The target is beta-D-galactosidase from Helicobacter.

Target sequence: MAVIGKLSSLQGLFSKTQELEDLYTYLKQVSDPKHPACQALLQRQASSMVKELTAGMRAIEIVYTPELGALETHREHIDFLLVVLGEEILHLADKTDLSAQEPYNLEKDQETYQHNSLCYQVPLHAGLLAILFPNDAHTTEAKKPGLIYKVVVKVPTSLIKFKL

Starting nanobody (numbered sequentially, not by an antibody scheme): QWQLVESGGGLVQAGGSLRLSCTASGFTFSKYPMGWYRQTAGNEREWVAFIFPDGSTVYADSVKGRFTISRDNAKNTVYLQMNSLKPEDTAVYYCATEELEGNNVYLYWGQGTPVTVSS

A model of the two together, with the target as the first chain:
Amino acid sequence: MAVIGKLSSLQGLFSKTQELEDLYTYLKQVSDPKHPACQALLQRQASSMVKELTAGMRAIEIVYTPELGALETHREHIDFLLVVLGEEILHLADKTDLSAQEPYNLEKDQETYQHNSLCYQVPLHAGLLAILFPNDAHTTEAKKPGLIYKVVVKVPTSLIKFKL
Amino acid sequence: QWQLVESGGGLVQAGGSLRLSCTASGFTFSKYPMGWYRQTAGNEREWVAFIFPDGSTVYADSVKGRFTISRDNAKNTVYLQMNSLKPEDTAVYYCATEELEGNNVYLYWGQGTPVTVSS
Repeated sequence: MAVIGKLSSLQGLFSKTQELEDLYTYLKQVSDPKHPACQALLQRQASSMVKELTAGMRAIEIVYTPELGALETHREHIDFLLVVLGEEILHLADKTDLSAQEPYNLEKDQETYQHNSLCYQVPLHAGLLAILFPNDAHTTEAKKPGLIYKVVVKVPTSLIKFKL
Repeated sequence: QWQLVESGGGLVQAGGSLRLSCTASGFTFSKYPMGWYRQTAGNEREWVAFIFPDGSTVYADSVKGRFTISRDNAKNTVYLQMNSLKPEDTAVYYCATEELEGNNVYLYWGQGTPVTVSS
């Protein structure tokens, strides 16, 4: 079940372990306009870049204009998606409500699903975090013209001990 | 098939320089970011430097001011100029590119070129 809220409001979820506190620190820094990491991200043209974090976490720093496509899930990772600048629509469904499209790819840790009109649509803007678990099929599309600056941190499922 | 082939590794004394090259094939080189990672024995690969399609660059803090990444789109080649080398720079260096798919990315790697920096 996806968790969506302002990063600052979700801080309590990150206090359970040092690894999660380190993740929160990264997310705060990359989304703070006064921090060099955020300034560096906001200066990029359309691009993506992978940065290794601690404990097997990987950050994908993305600058793009997303188009609506297939929904995706990941079996071995939880996605922490944070919009830094811009607005996009998150499309969500439980994967059991969707028709499979591409079968599970072990190297990408990814399975895809056909989009349909029954998906939830959630507006995301700067400062909103979406935590997307293995059953949360998701994709995003641009809400407005222009570039969206965001990060997606892939967090190994073994690191997440909290329950809702 | 996307292929990346590194060259230019070797043995060099501390304070010396090396230039690594990576030739790419199987994709439209000018449209993709190119980068270098390195791996020491017993450790995970770490990113070193990236160059994006628009020519902008980013560097890991440990190599800033010493390494310069560049690309030649006409030759489908990315370079890493490594100056002021330290023993800590000893690693296998891998050329890499990324394919963004939705909110996920897949990394493509070369076979690596070893670099040894002796004291």

All structures and binding outcomes here are computed predictions, and none comes from an experiment.

Round 1. Once the binder has arginine in place of Tyr106, the predicted interaction weakens sharply. This CDR3 tyrosine lies against the target's Glu107 and Lys108, and the variant cannot be placed reliably. Arginine could pair with the glutamate, but losing the ring and adding positive charge beside the lysine may cost more.

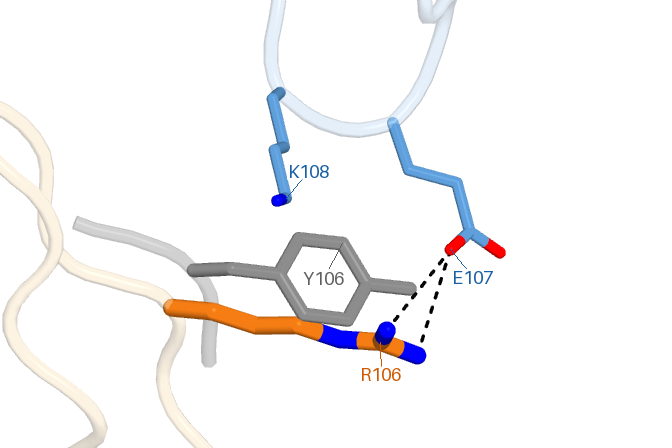
Arginine in place of Tyr106 near target Glu107 and Lys108, with the old side chain gray, the new one orange and target residues blue. Dashes in these pictures mark polar contacts in a single prediction; the discussion ignores those that don't recur across predictions.

Round 2. Aspartate in place of Pro33 appears to impair predicted binding severely. The proline, in CDR1, only grazes target Ser48. That small contact does not explain the drop, and the variant has no dependable pose to inspect.

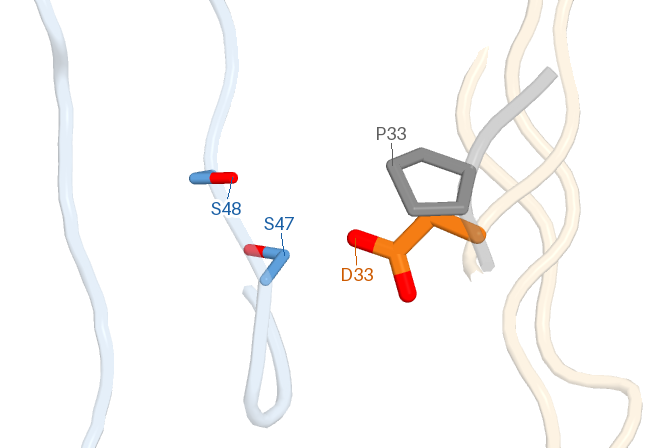
Aspartate in place of Pro33, with target Ser47 and Ser48.

Round 3. Asparagine in place of Asp54, with tyrosine in place of Asn103: modelled binding deteriorates versus the incumbent, still the starting design. Asp54 in CDR2 rests on target Gln45, while Asn103 in CDR3 hydrogen-bonds to target Tyr64, Thr140 and Lys150 and, through its backbone, Glu72. The variant's placement is uncertain. Tyrosine may be too bulky for that polar site, though either mutation could be responsible.

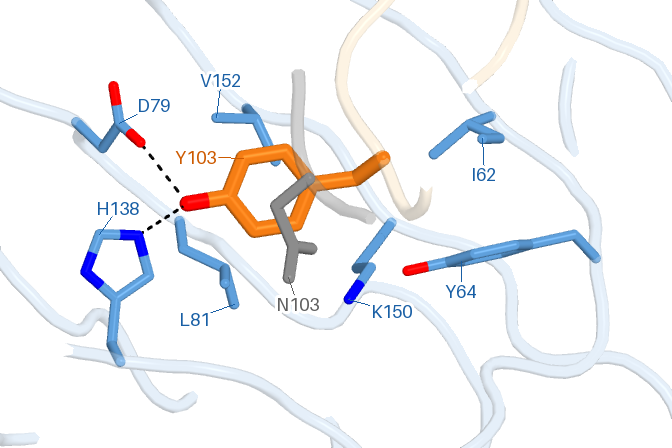
Tyrosine in place of Asn103, with target residues including Tyr64, His138 and Lys150.

Round 4. If you put glutamate in place of Asp54 and alanine in place of Val105, predicted binding goes up. Glu54 keeps the contact with target Gln45. In CDR3, valine touches target Val50 and Ile60, whereas alanine retains Ile60 and hydrogen-bonds through its backbone to target Arg58. A smaller side chain may let the loop settle differently, but the two effects cannot be separated. Both mutations carry forward.

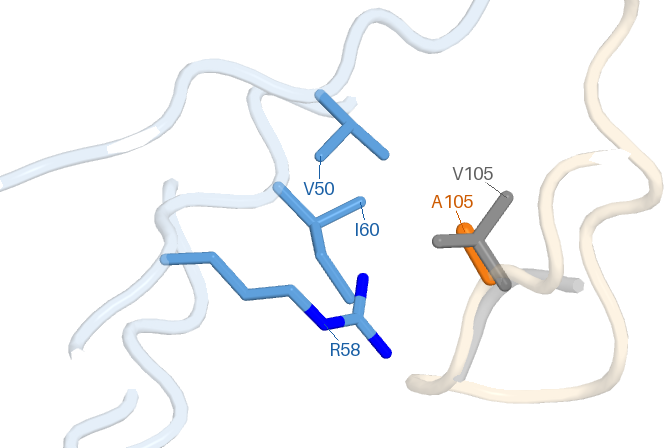
Alanine in place of Val105, with target Val50, Arg58 and Ile60.

Round 5. Computed binding strength with aspartate in place of Pro33 seems lower than for the new incumbent. Proline skims target Ser48, and aspartate only skims Ser47 and Ser48, so its charge may lack a partner. Binder Tyr106 also loses a hydrogen bond to target Glu107.

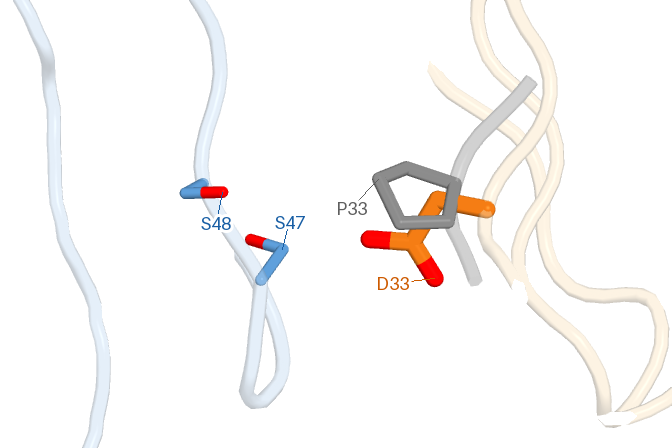
Aspartate in place of Pro33, beside target Ser47 and Ser48.

Round 6. Once tyrosine is introduced in place of Leu100 and aspartate in place of Asn104, the modelled interaction weakens greatly. In the incumbent's CDR3, Leu100 sits against target Ser48, Ile62 and Tyr64. Asn104 touches target His74 and hydrogen-bonds to Gln110, Lys154 and the Lys108 backbone. No trustworthy pose emerges for the variant. Crowding by the ring and loss of the amide's hydrogen-bond donor are both plausible causes.

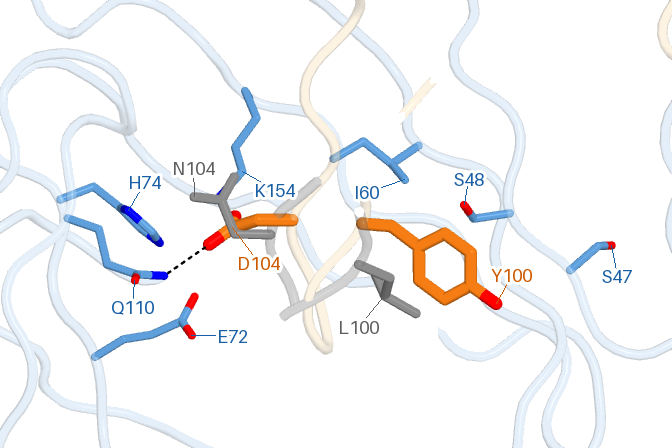
Tyrosine in place of Leu100 and aspartate in place of Asn104, with target residues including Ser48, His74, Gln110 and Lys154.

Round 7. Tryptophan in place of Glu98 appears to improve predicted binding, and it joins the incumbent. At this CDR3 position both residues lie along the target strand from Ser48 to Val50 and hydrogen-bond to Ser48. Tryptophan trades bonds to the Met49 and Val50 backbone for one to the Ser48 backbone, and its broad ring probably suits this partly nonpolar surface better than a charge does. Among other shifts, binder Leu107 reaches target Arg58, while binder Glu99 loses a salt bridge to target Lys108.

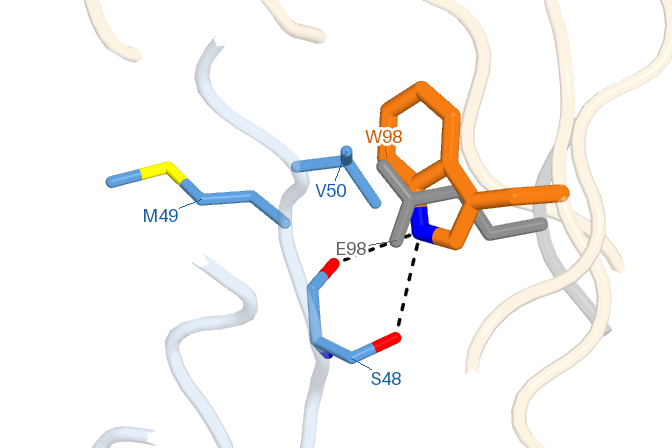
Tryptophan in place of Glu98, with target Ser48, Met49 and Val50.

Round 8. Phenylalanine in place of Trp98, with glutamate in place of Ala105: expected binding deteriorates steeply versus the incumbent. The variant has no convincing placement. Phenylalanine lacks the ring NH that tryptophan can offer target Ser48, and glutamate brings bulk and charge where alanine meets target Ile60, albeit near Arg58. Either could account for the loss.

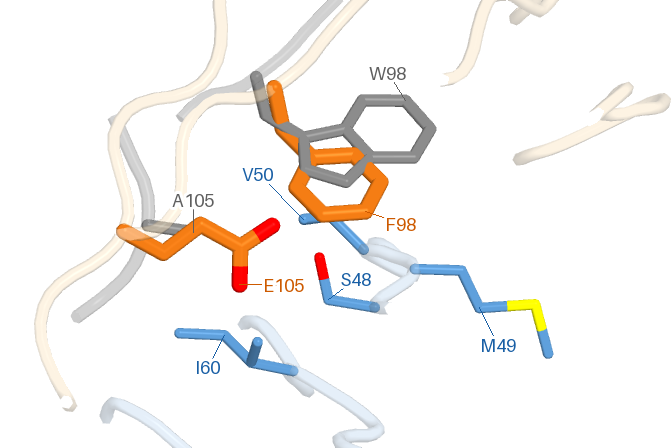
Phenylalanine in place of Trp98 and glutamate in place of Ala105, overlaid on the earlier design's pose, with target Ser48, Met49, Val50 and Ile60.

Round 9. If you put aspartate in place of Pro33 in the current incumbent, predicted binding goes up. Where proline hardly reaches target Ser48, aspartate now rests on Ser47 and hydrogen-bonds to the side chain and backbone of Ser48. Binder Phe50 gains contact with target Val50, although Trp98 loses its bond to the Ser48 backbone and Leu100 and Asn103 lose contacts with target Tyr64. The only sequence difference from round 5 is Trp98, which may help position the aspartate. Asp33 is kept.

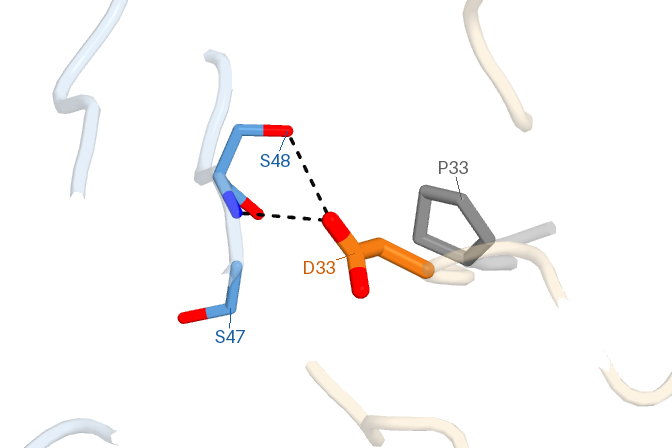
Aspartate in place of Pro33, next to target Ser47 and Ser48.

Round 10. Predicted binding strength with glutamine in place of Asp33 seems about level with the incumbent, which stays. Glutamine merely brushes target Ser48, but the Trp98 bond to that serine's backbone returns, as do both contacts with target Tyr64. These gains may offset the lost aspartate bonds.

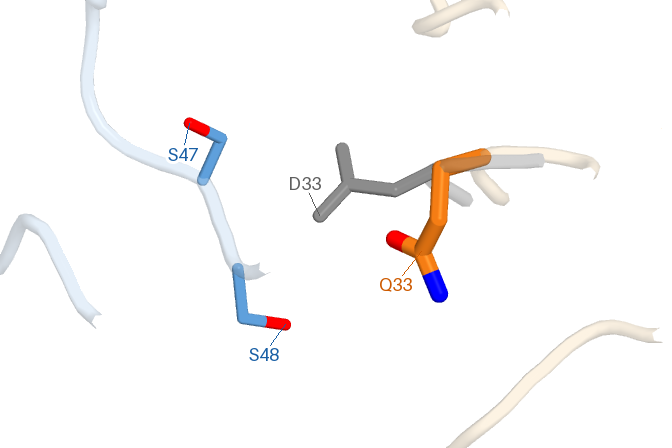
Glutamine in place of Asp33, with target Ser47 and Ser48.

Round 11. Once serine stands in place of Trp98 and tyrosine in place of Leu100, the computed interaction weakens drastically. Serine still hydrogen-bonds to target Ser48 but gives up the packing from Ser48 to Val50. Tyrosine keeps target Ser48 and exchanges Ile62 for Ser47 and Tyr64, while binder Phe50 leaves target Val50 and Lys51. Lost nonpolar contact is a likely cause, with neither mutation isolated.

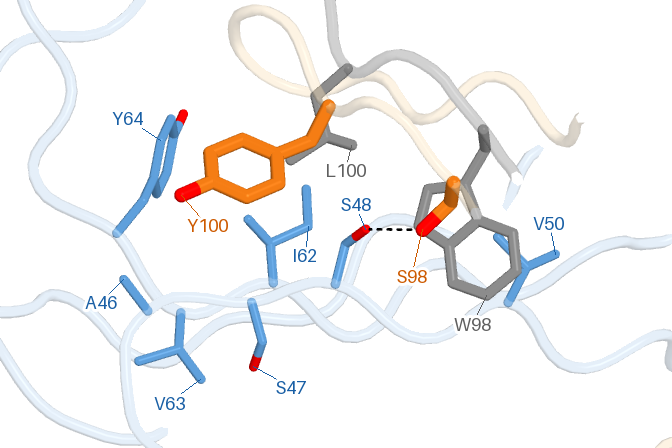
Serine in place of Trp98 and tyrosine in place of Leu100, with target residues including Ser48, Val50, Ile62 and Tyr64.

Round 12. Glutamine in place of Trp98, with aspartate in place of Asn103, appears to impair modelled binding heavily. Glutamine bonds to the target strand's backbone but no longer covers Met49 and Val50. Position 103 loses hydrogen bonds to target Glu72 and Lys150, gaining one to His138 and a salt bridge to Lys154. Its new charge sits close to target Glu72 and Asp79, so repulsion may compound the loss of the ring.

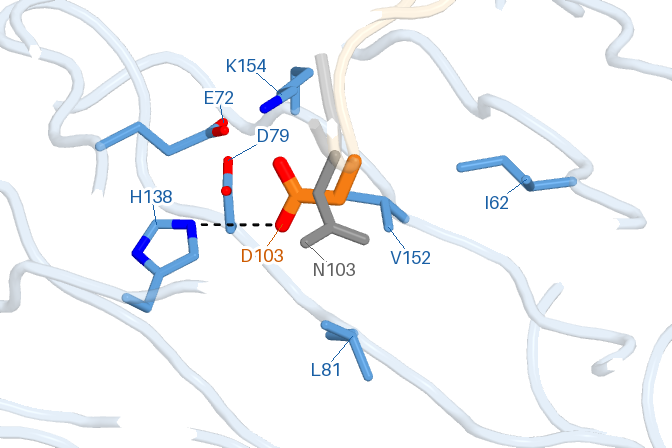
Aspartate in place of Asn103, with target residues including Glu72, Asp79, His138 and Lys154.

Round 13. Tyrosine in place of Asp33, with glutamate in place of Ser56: predicted binding falls far below the incumbent's. Tyrosine holds target Ser47 and the Ser48 backbone but drops the bond to the Ser48 side chain. In CDR2, position 56 switches its hydrogen bond from target Arg44 to Gln45. Arg44 also loses its packing with binder Phe52 and its salt bridge with binder Glu54. Releasing that arginine may be costly, whichever mutation causes it.

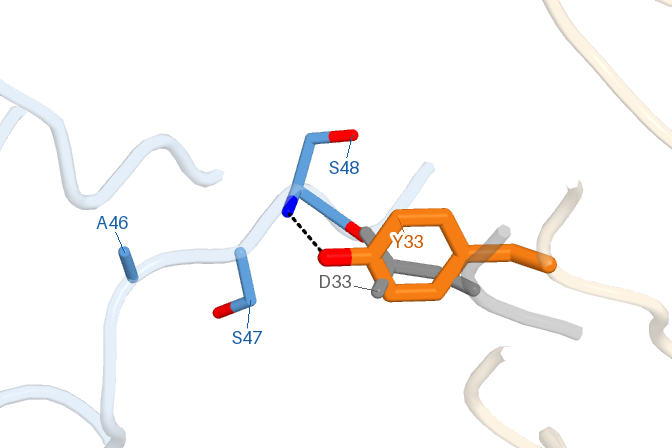
Tyrosine in place of Asp33, with target Ala46, Ser47 and Ser48.

Round 14. If you put proline in place of Asp33 and aspartate in place of Asn103, expected binding goes down a long way. Proline forfeits both hydrogen bonds that Asp33 makes to target Ser48, undoing round 9. Asp103 keeps its contacts with target Glu72 and Val152, bonds to Tyr64 and turns the Lys150 hydrogen bond into a salt bridge. These look favorable, so the contacts leave the size of the drop unexplained.

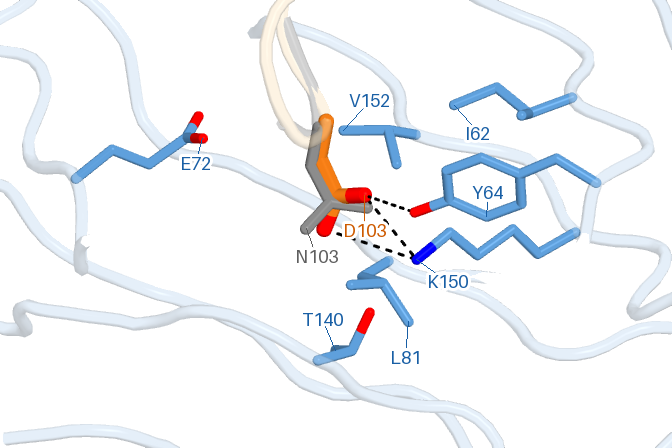
Aspartate in place of Asn103, with target residues including Tyr64, Glu72, Lys150 and Val152.

Round 15. Computed binding strength with serine in place of Asn104 seems roughly level with the incumbent, so asparagine stays. Serine keeps the hydrogen bond to target Lys154 and replaces those to Gln110 and the Lys108 backbone with bonds to Glu72 and His74. This polar site apparently accepts more than one small, neutral partner.

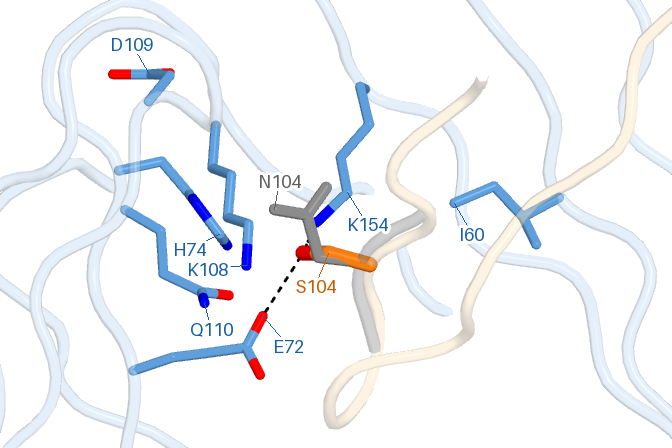
Serine in place of Asn104, with target residues including Glu72, His74, Gln110 and Lys154.

The best design overall comes from round 9. It carries Asp33, Glu54, Trp98 and Ala105, has a confidently modelled interface and is predicted to bind far better than the starting nanobody.

Final sequence: QWQLVESGGGLVQAGGSLRLSCTASGFTFSKYDMGWYRQTAGNEREWVAFIFPEGSTVYADSVKGRFTISRDNAKNTVYLQMNSLKPEDTAVYYCATWELEGNNAYLYWGQGTPVTVSS

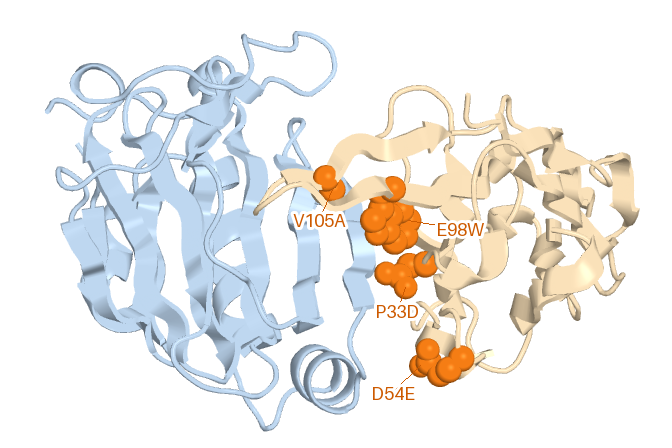
The whole final complex, with the target pale blue, the binder pale orange and side chains that differ from the start as orange spheres.

The predictions favor a binder that covers the target strand from Ser47 to Lys51 with aromatic side chains while hydrogen-bonding to Ser48. Binder Trp98 does both, alongside packing from the unvaried Trp47, Phe50 and Phe52. Aspartate at binder position 33 helps only with Trp98 present, and glutamine then does about as well. In CDR2, the favored design holds target Arg44 with Phe52, Glu54 and Ser56.

Along the rest of CDR3, the predictions favor leucine at 100, neutral asparagine at 103, asparagine or serine at 104, a small residue at 105 and tyrosine rather than arginine at 106. They disfavor designs that replace Trp98, put tyrosine at 33, 100 or 103, or add an acid at 56, 103, 104 or 105. Those warnings, like the preference for Glu54 and Ala105, rest on paired mutations and are less certain for any single position.